Tuning a minibinder against a cytochrome b5 domain

The target is a cytochrome b5 domain-containing protein from Mucilaginibacter, and the sequence used here may cover only one domain of it. Its site is a stretch of helices and loops where aromatic and leucine side chains lie among charged ones. The binder is a helical miniprotein of 90 residues. All structures and binding effects here are computed, with no experimental measurement behind them.

Target sequence: MSPLPEYTRSQLALRNGQDKPQIWVAYKGIIYNVTESRLWRNGKHYEHWAGQDLTDELKDAPHTDTVFEKFEKVGVLRI

Starting binder: SEEEEEIKRLLRRVYISFLLNMSALLLASGVDVSDAFVDRLKRRFDRKVRRVVRRARRRGGLSAVKRALRRILQMSPQEMLRFVLRDDDQ

Predicted complex (target, then binder):
């Protein structure tokens, strides 16, 4: 059984749709692919969140765990 | 002030929740949406949040604003879509 690849915060940060074409976000140590959603692109208000660990920002949103289950897991975030 | 900083933090969280919730709905639909549609959705959400904040501030000040923002943060993806699409500007 192959574990998911591990990425540093710097590697995650490159997946912001500009440095690299992928848009990834992390939540509770897991990295998810949100690239297909155009919502994270062109974000004067939103570009700070593409390629970021969103755990603290989303901890009080009760539907977040279930919502993240819908996205492809692409890796784990290195501590 | 500390209360104003909390409101800024809540606003950031509300917008992140919006990005995530709408991303999940668009992914589930399988529909490839245009950039124009996405832009309209973002603008509409921003208008809705600003209206909620203005009304709450008039009724009960910054305390009411925090409660209203926390209520938005509790929305499921479907509840949030209904909030965005609801026409209640009367």
């Amino acid at each position: 059984m192959s574990p998911l690849p591990e990425y540093t915060r710097s590697q995650l940060a490159l997946r912001n749709g500009q440095d690299k074409p992928q848009i990834w976000v992390a939540y509770k140590g897991i990295i998810y692919n949100v690239t297909e959603s155009r919502l994270w692109r062109n974000g004067k208000h939103y570009e700070h969140w593409a390629g970021q660990d969103l755990t603290d920002e989303l901890k009080d949103a009760p539907h977040t765990d279930t919502v993240f289950e819908k996205f492809e897991k692409v890796g784990v975030l290195r501590i | 002030s500390e209360e104003e900083e909390e409101i800024k933090r809540l606003l950031r969280r509300v917008y992140i929740s919006f990005l995530l919730n709408m991303s999940a709905l668009l992914l589930a639909s399988g529909v490839d949406v245009s950039d124009a549609f996405v832009d309209r959705l973002k603008r509409r959400f921003d208008r809705k949040v600003r209206r909620v904040v203005r009304r709450a501030r008039r009724r009960g000040g910054l305390s009411a604003v925090k409660r209203a923002l926390r209520r938005i943060l509790q929305m499921s993806p479907q509840e949030m879509l209904r909030f965005v699409l609801r026409d209640d500007d009367q």

At the start, the binder's first helix lays Ile16, Leu19 and Leu20 across a hydrophobic surface that includes the target's Leu39, Trp40, Tyr46, Trp49, Leu58 and Phe68. Its second helix sits by target Arg38 and Leu39, and residues 73 to 77 cover the region around target His63. Every mutation is in the binder, and each variant is compared with the baseline, the best design so far.

1. What does L27P+L41V+S76M do to the starting design? Predicted affinity falls, and the baseline stands. Leu27 lies against the target's Phe71, a contact that proline gives up, and proline may also disturb the end of the first helix. Val41 loses a faint touch on target Leu39, while Met76 rests on target His63 just as serine does.

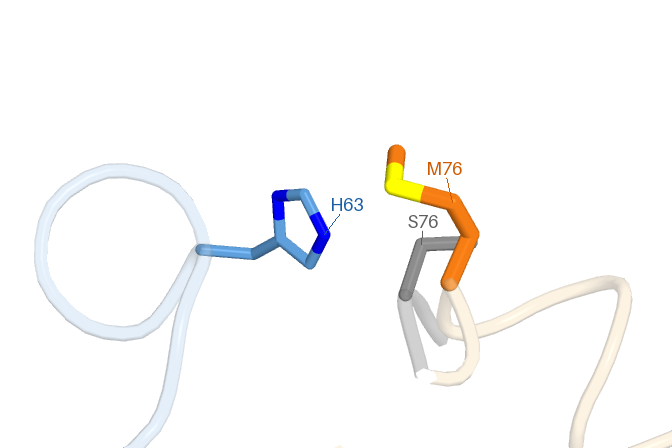
S76M beside target His63, with the old side chain in gray, the new one in orange and the target in blue. Throughout, dashed lines are the polar contacts of just the one model drawn; some don't hold up in repeat predictions, and the text doesn't count them.

2. How does Y15T+V38A fare? It is computed to be favorable and becomes the baseline. Thr15 keeps the tyrosine's contact with target Tyr46 and adds His45, while Ala38 still sits against target Arg38 and Leu39. The binder's Lys42 backbone and Asp46 now hydrogen-bond to target Tyr46. Smaller side chains may let the second helix settle closer, though neither mutation can be credited alone.

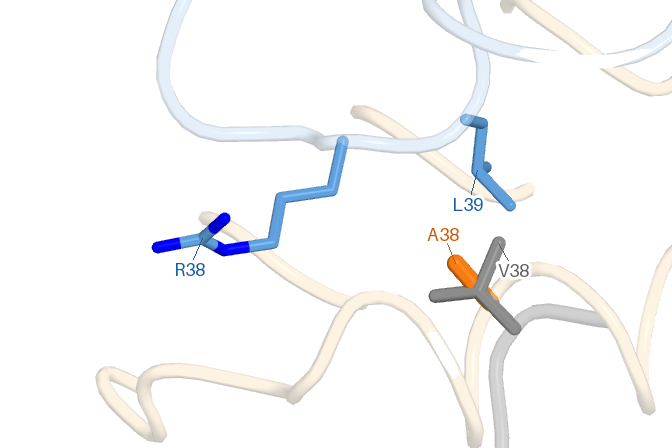
V38A with target Arg38 and Leu39.

3. What comes of A24L+L26R+D35N? Predicted affinity falls steeply, and the complex can no longer be modelled with confidence. In the baseline, Ala24 fits against the target's Lys70 and Phe71, Leu26 covers target Leu39, and Asp35 forms a salt bridge with target Arg38. Crowding, a charge on a greasy patch and a lost ion pair are all plausible causes.

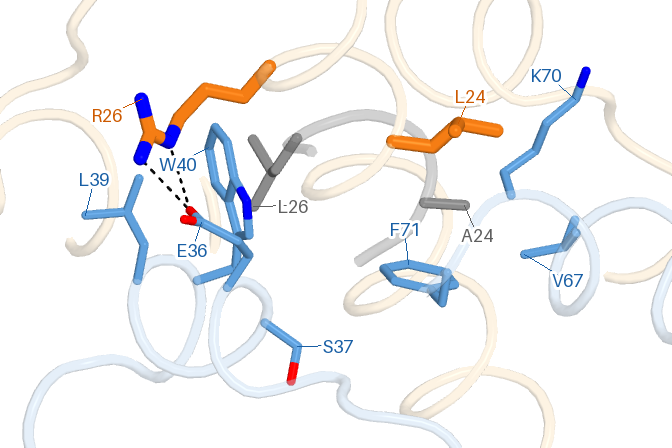
L26R and A24L near target Leu39, Lys70 and Phe71.

4. Does V33I, in the loop after the first helix, make a difference? Predicted affinity is about the same, so Val33 stays. Both residues hydrogen-bond to the target's Arg38 through their backbone, which probably explains why an extra methylene matters so little.

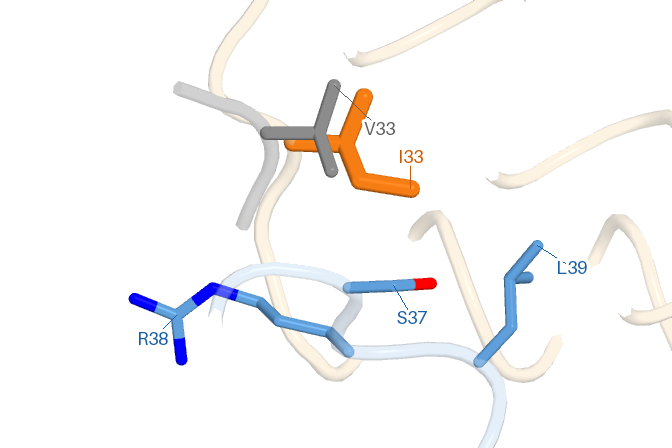
V33I next to target Ser37, Arg38 and Leu39.

5. And R9E+V33D? The pair is computed to be unfavorable. Asp33 keeps the backbone hydrogen bond and adds a salt bridge to target Arg38. However, Glu9 brings a negative charge close to target Glu57, where Arg9 has no lasting contact. That repulsion may outweigh the new ion pair.

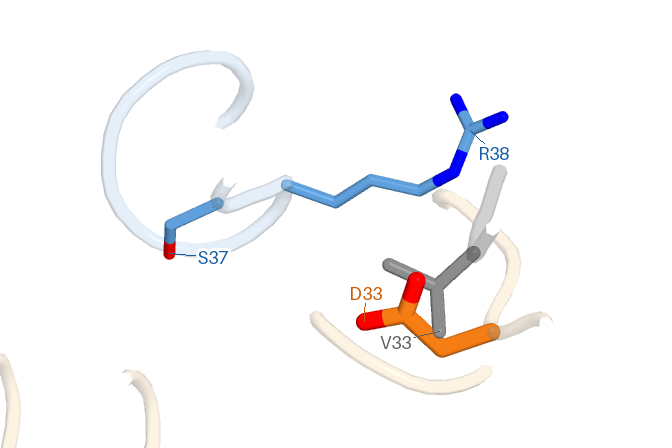
V33D with target Ser37 and Arg38.

6. What happens with A38Y+K42W? Predicted affinity falls sharply. The binder's Lys42 hydrogen-bonds to the backbone of target Leu39 and Asn42, and lies along Leu39 and Tyr46. Tryptophan trades all of this for packing and a hydrogen bond at target His45. Tyr38 reaches no partners beyond those of alanine, so the two rings may simply crowd this edge.

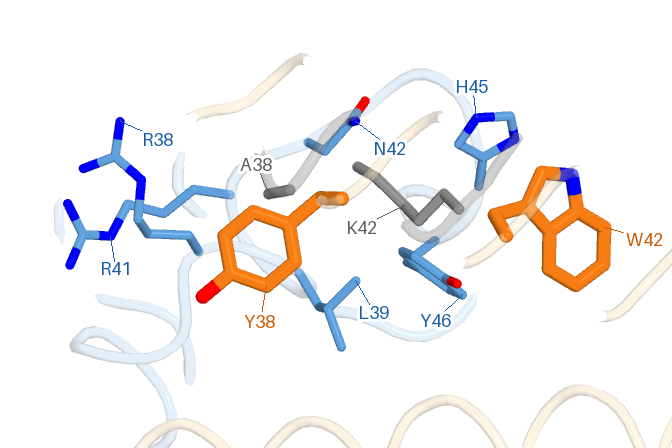
K42W and A38Y among target Arg38, Leu39, Asn42, His45 and Tyr46.

7. Where does V33I+K42E+L73N land? It is computed to be strongly unfavorable. Glu42 rests on target His45 and Tyr46 but loses the lysine's hydrogen bonds; a carboxylate cannot donate to backbone carbonyls as an ammonium group can. Asn73 only grazes target Ala61, on which leucine packs. V33I is neutral alone, so suspicion rests on the other two mutations.

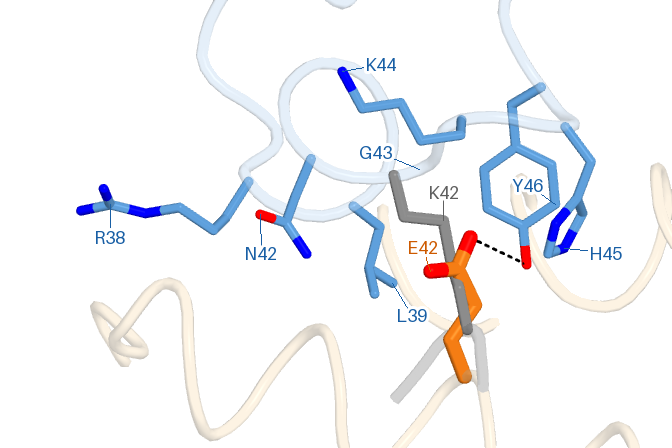
K42E with target Leu39, Asn42, His45 and Tyr46.

8. What about M22N+K42D? There is a large fall in predicted affinity. Methionine and asparagine at position 22 both just brush the target's Leu39. The bigger change is at Asp42, which contacts only target His45 and drops the lysine's hydrogen bonds and its packing on Leu39 and Tyr46, making it the likelier cause.

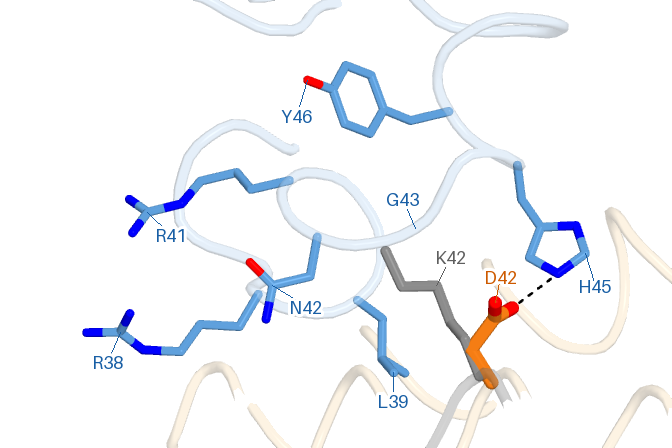
K42D near target Leu39, Asn42, His45 and Tyr46.

9. How does S17Q+K42N+L73Q compare? Predicted affinity falls, despite new hydrogen bonds from Gln17 to target Thr64 and from Gln73 to the backbone of target Glu57. The binder's Asn42 still bonds to the backbone of target Leu39 and Asn42, but loses the packing on Leu39 and all contact with Tyr46. This suggests that lysine's hydrocarbon stem matters as well as its tip.

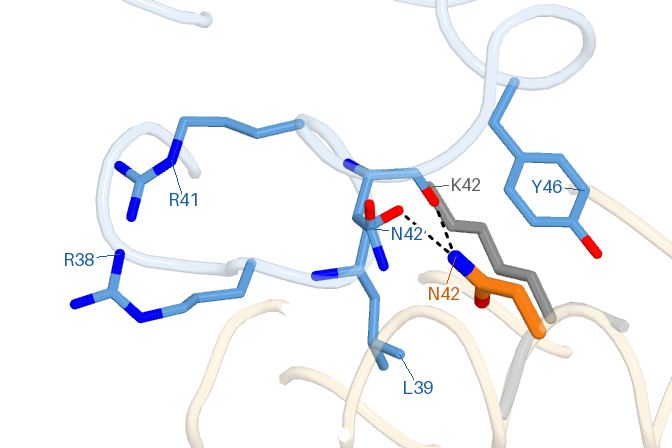
K42N with target Leu39, Asn42 and Tyr46.

10. What is the effect of I16W alone? It is computed to be highly unfavorable. Ile16 nestles among the target's Trp49, Leu54, Glu57 and Leu58. Tryptophan misses Leu58, and farther away the binder's Phe18, Lys42 and Asp46 lose contacts with target Tyr46. The indole is probably too bulky for this pocket and shifts the binder.

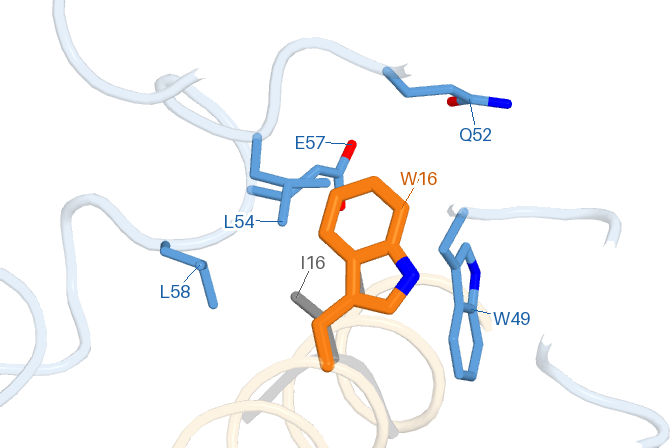
I16W among target Trp49, Leu54, Glu57 and Leu58.

11. What does V33S bring? Predicted affinity rises, and serine joins the baseline. Ser33 makes only slight contact with target Arg38, without the valine's backbone hydrogen bond in this model. Meanwhile the binder's Leu20 moves from target Val67 toward Trp40 and Leu58. The local contacts do not explain the gain; a small polar residue may just suit this loop.

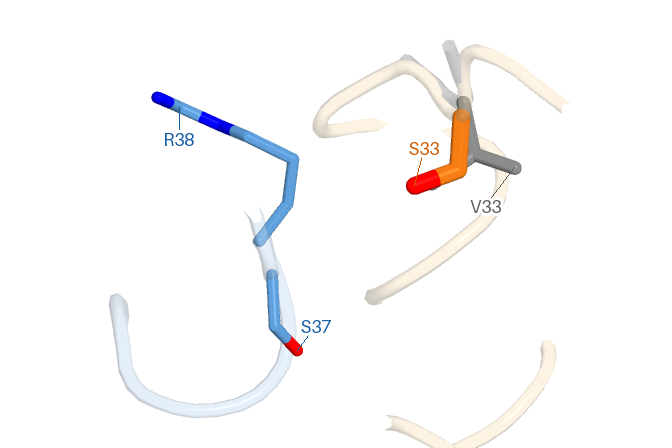
V33S beside target Ser37 and Arg38.

12. Does S17A+N21Y shift the prediction? Predicted affinity is essentially unchanged, and the pair is not kept. Tyr21 lies on target His63 and Val67, whereas asparagine only skims Val67, and Ala17 scarcely reaches target Leu58. The added contact may be offset elsewhere, as Leu20 leaves target Leu58 and Arg13 loses its hydrogen bond to the backbone of target Glu57.

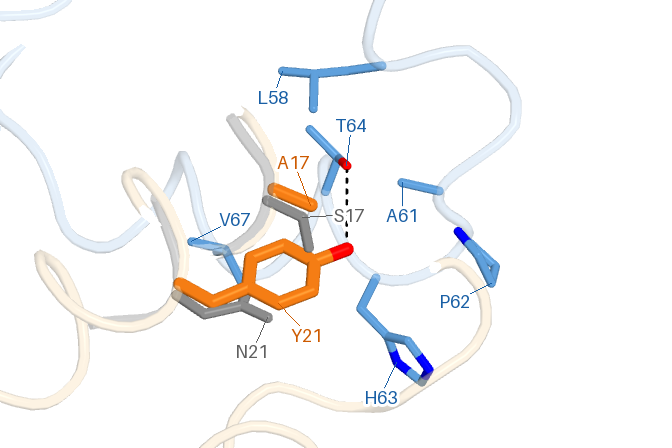
N21Y and S17A with target Leu58, His63, Thr64 and Val67.

13. How does the design respond to F18A+L20T+A24E? Predicted affinity falls a long way. Ala18 gives up the phenylalanine's contacts with target Leu39 and Tyr46. Thr20 keeps target Phe68 but loses Trp40 and Leu58, and Glu24 swaps target Phe71 for Val67. Together they strip nonpolar surface from the first helix's binding face, the probable reason for the fall.

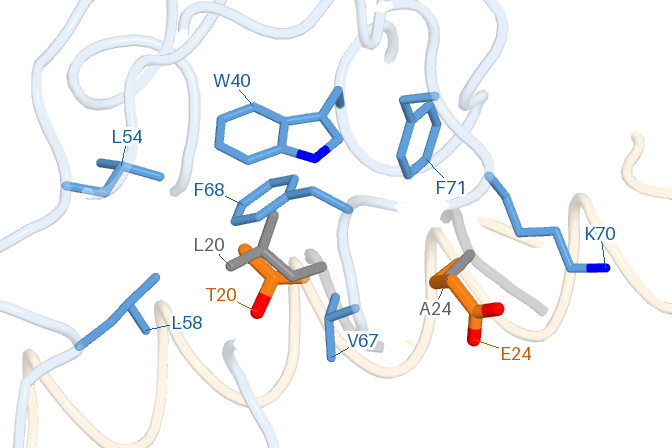
L20T and A24E near target Trp40, Leu58, Phe68, Lys70 and Phe71.

14. What follows from L19M+A38D? The variant is computed to be very unfavorable. Leu19 spans the target's Leu39, Trp40, Tyr46 and Trp49, while methionine loses Tyr46 and Trp49. Asp38 forms no salt bridge with target Arg38, and instead puts a charge against Leu39. Either mutation could be costly.

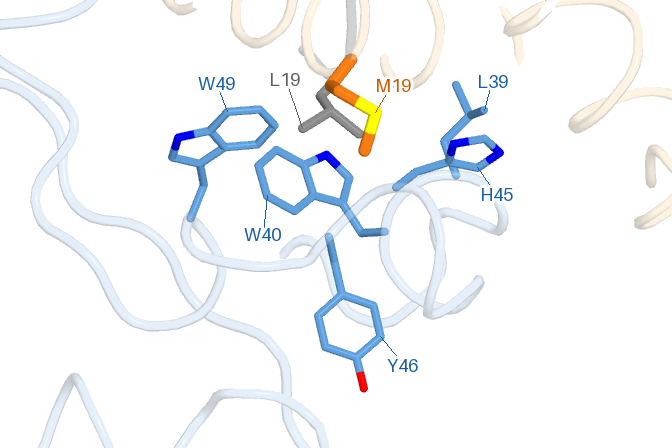
L19M with target Leu39, Trp40, Tyr46 and Trp49.

15. What does T15F+S23K yield? Predicted affinity falls markedly. Phe15 abandons target His45 and Tyr46 for a glancing contact with Trp49. Lys23 stays on target Phe71 but loses the serine's hydrogen bonds to Ser37 and Trp40. A small hydroxyl seems to fit that polar niche in a way that a long, charged chain does not.

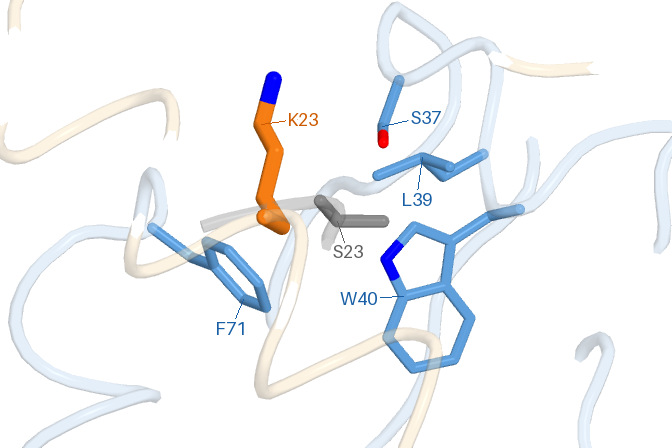
S23K among target Ser37, Trp40 and Phe71.

16. How about K42N+D46G+V65A? The combination is computed to be unfavorable. This time the binder's Asn42 packs on and hydrogen-bonds to target Tyr46, but loses the lysine's bonds to the target backbone. Gly46 gives up the aspartate's hydrogen bonds to target His45 and Tyr46, and may loosen its helix. Position 65 has no stable target contact with either side chain.

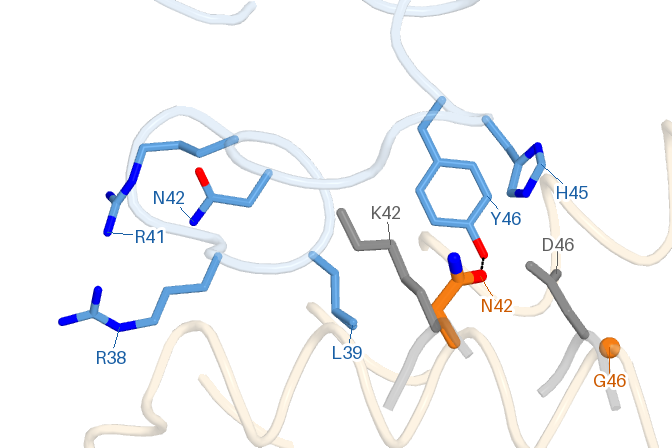
K42N and D46G with target Leu39, Asn42, His45 and Tyr46.

17. What results from L20V+N21Y+L73Q? Predicted affinity rises, and all three mutations enter the baseline. Val20 keeps target Trp40 and Phe68, exchanging Leu58 for Phe71. Tyr21 lies across target His63, Thr64 and Val67 and now hydrogen-bonds to Thr64, while Gln73 only brushes target Asp60, Ala61 and Pro62. Since N21Y gives no gain alongside S17A, the shorter valine may help the tyrosine seat, but no variant isolates this.

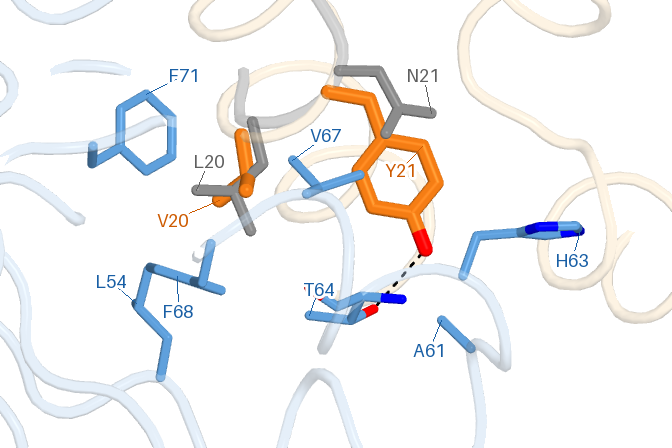
L20V and N21Y with target His63, Thr64, Val67, Phe68 and Phe71.

18. On this baseline, what does I16W+M22F do? It is computed to be severely unfavorable. Trp16 reaches target Trp40 and Gln52 but again loses Leu58, and Val20 comes off target Phe71. Phe22, like methionine, hardly meets target Leu39. Given the result for I16W alone, an overfilled pocket is the likely explanation.

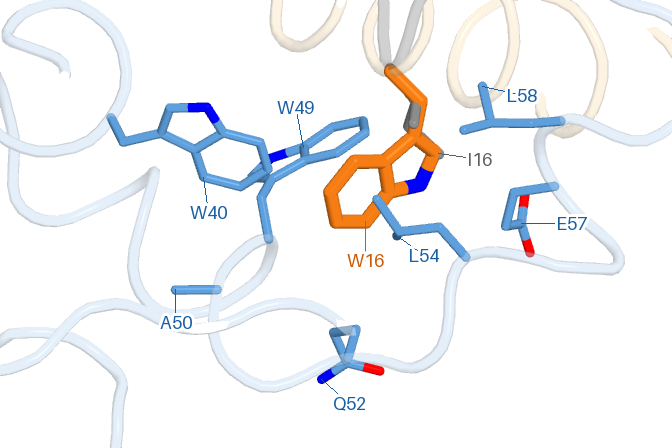
I16W with target Trp40, Trp49, Gln52, Leu54, Glu57 and Leu58.

19. What is the outcome of L19W+Y21T+S33Q? Predicted affinity falls, and the baseline holds. Trp19 gains a hydrogen bond to the backbone of target Leu39 but loses Trp49. Thr21 retains only target Val67, giving up the tyrosine's hold on His63 and Thr64. Gln33 adds packing on target Arg38, apparently too little to compensate.

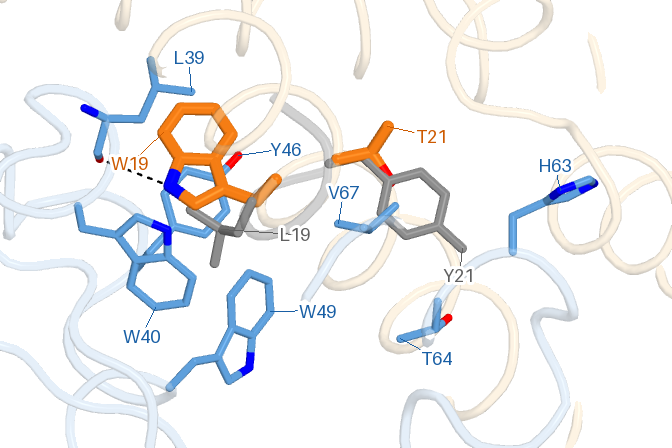
L19W and Y21T near target Leu39, Trp49, His63, Thr64 and Val67.

The best design overall is variant 17, which carries Y15T+L20V+N21Y+V33S+V38A+L73Q. Its predicted affinity is far above that of the start, and its interface is modelled with confidence.

Final binder: SEEEEEIKRLLRRVTISFLVYMSALLLASGVDSSDAFADRLKRRFDRKVRRVVRRARRRGGLSAVKRALRRIQQMSPQEMLRFVLRDDDQ

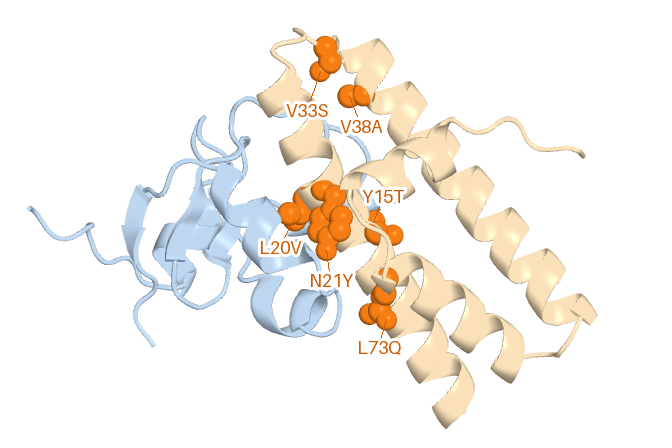
The final complex, with the target in pale blue, the binder in pale orange and the side chains that differ from the start as orange spheres.

So what does this target want? The predictions favor a first helix with medium-sized aliphatic side chains at its center: Ile16 by target Trp49, Leu54 and Leu58, Leu19 across target Leu39, Trp40, Tyr46 and Trp49, and Val20 on target Trp40, Phe68 and Phe71. Aromatic rings sit at the flanks, with Phe18 on target Tyr46 and Tyr21 by target His63 and Thr64. Small residues are favored at binder positions 15, 23, 24, 33 and 38, including a hydroxyl at 23 for target Ser37 and Trp40.

Around that core, the favored design pairs Arg12 and Arg13 with the target's acidic patch at Glu57 and Asp60, and Asp35 with target Arg38. Lys42 and Asp46 hold the edge by target Tyr46, and every variant that replaces Lys42 has lower predicted affinity. Gln74 and Pro77 cover the opposite edge around target His63.

The clearest thing to avoid is tryptophan at position 16. With less certainty, because these mutations come in groups, the predictions also disfavor bulk or charge at binder positions 23, 24 and 38, proline at 27, threonine at 20, and an acidic residue facing target Glu57.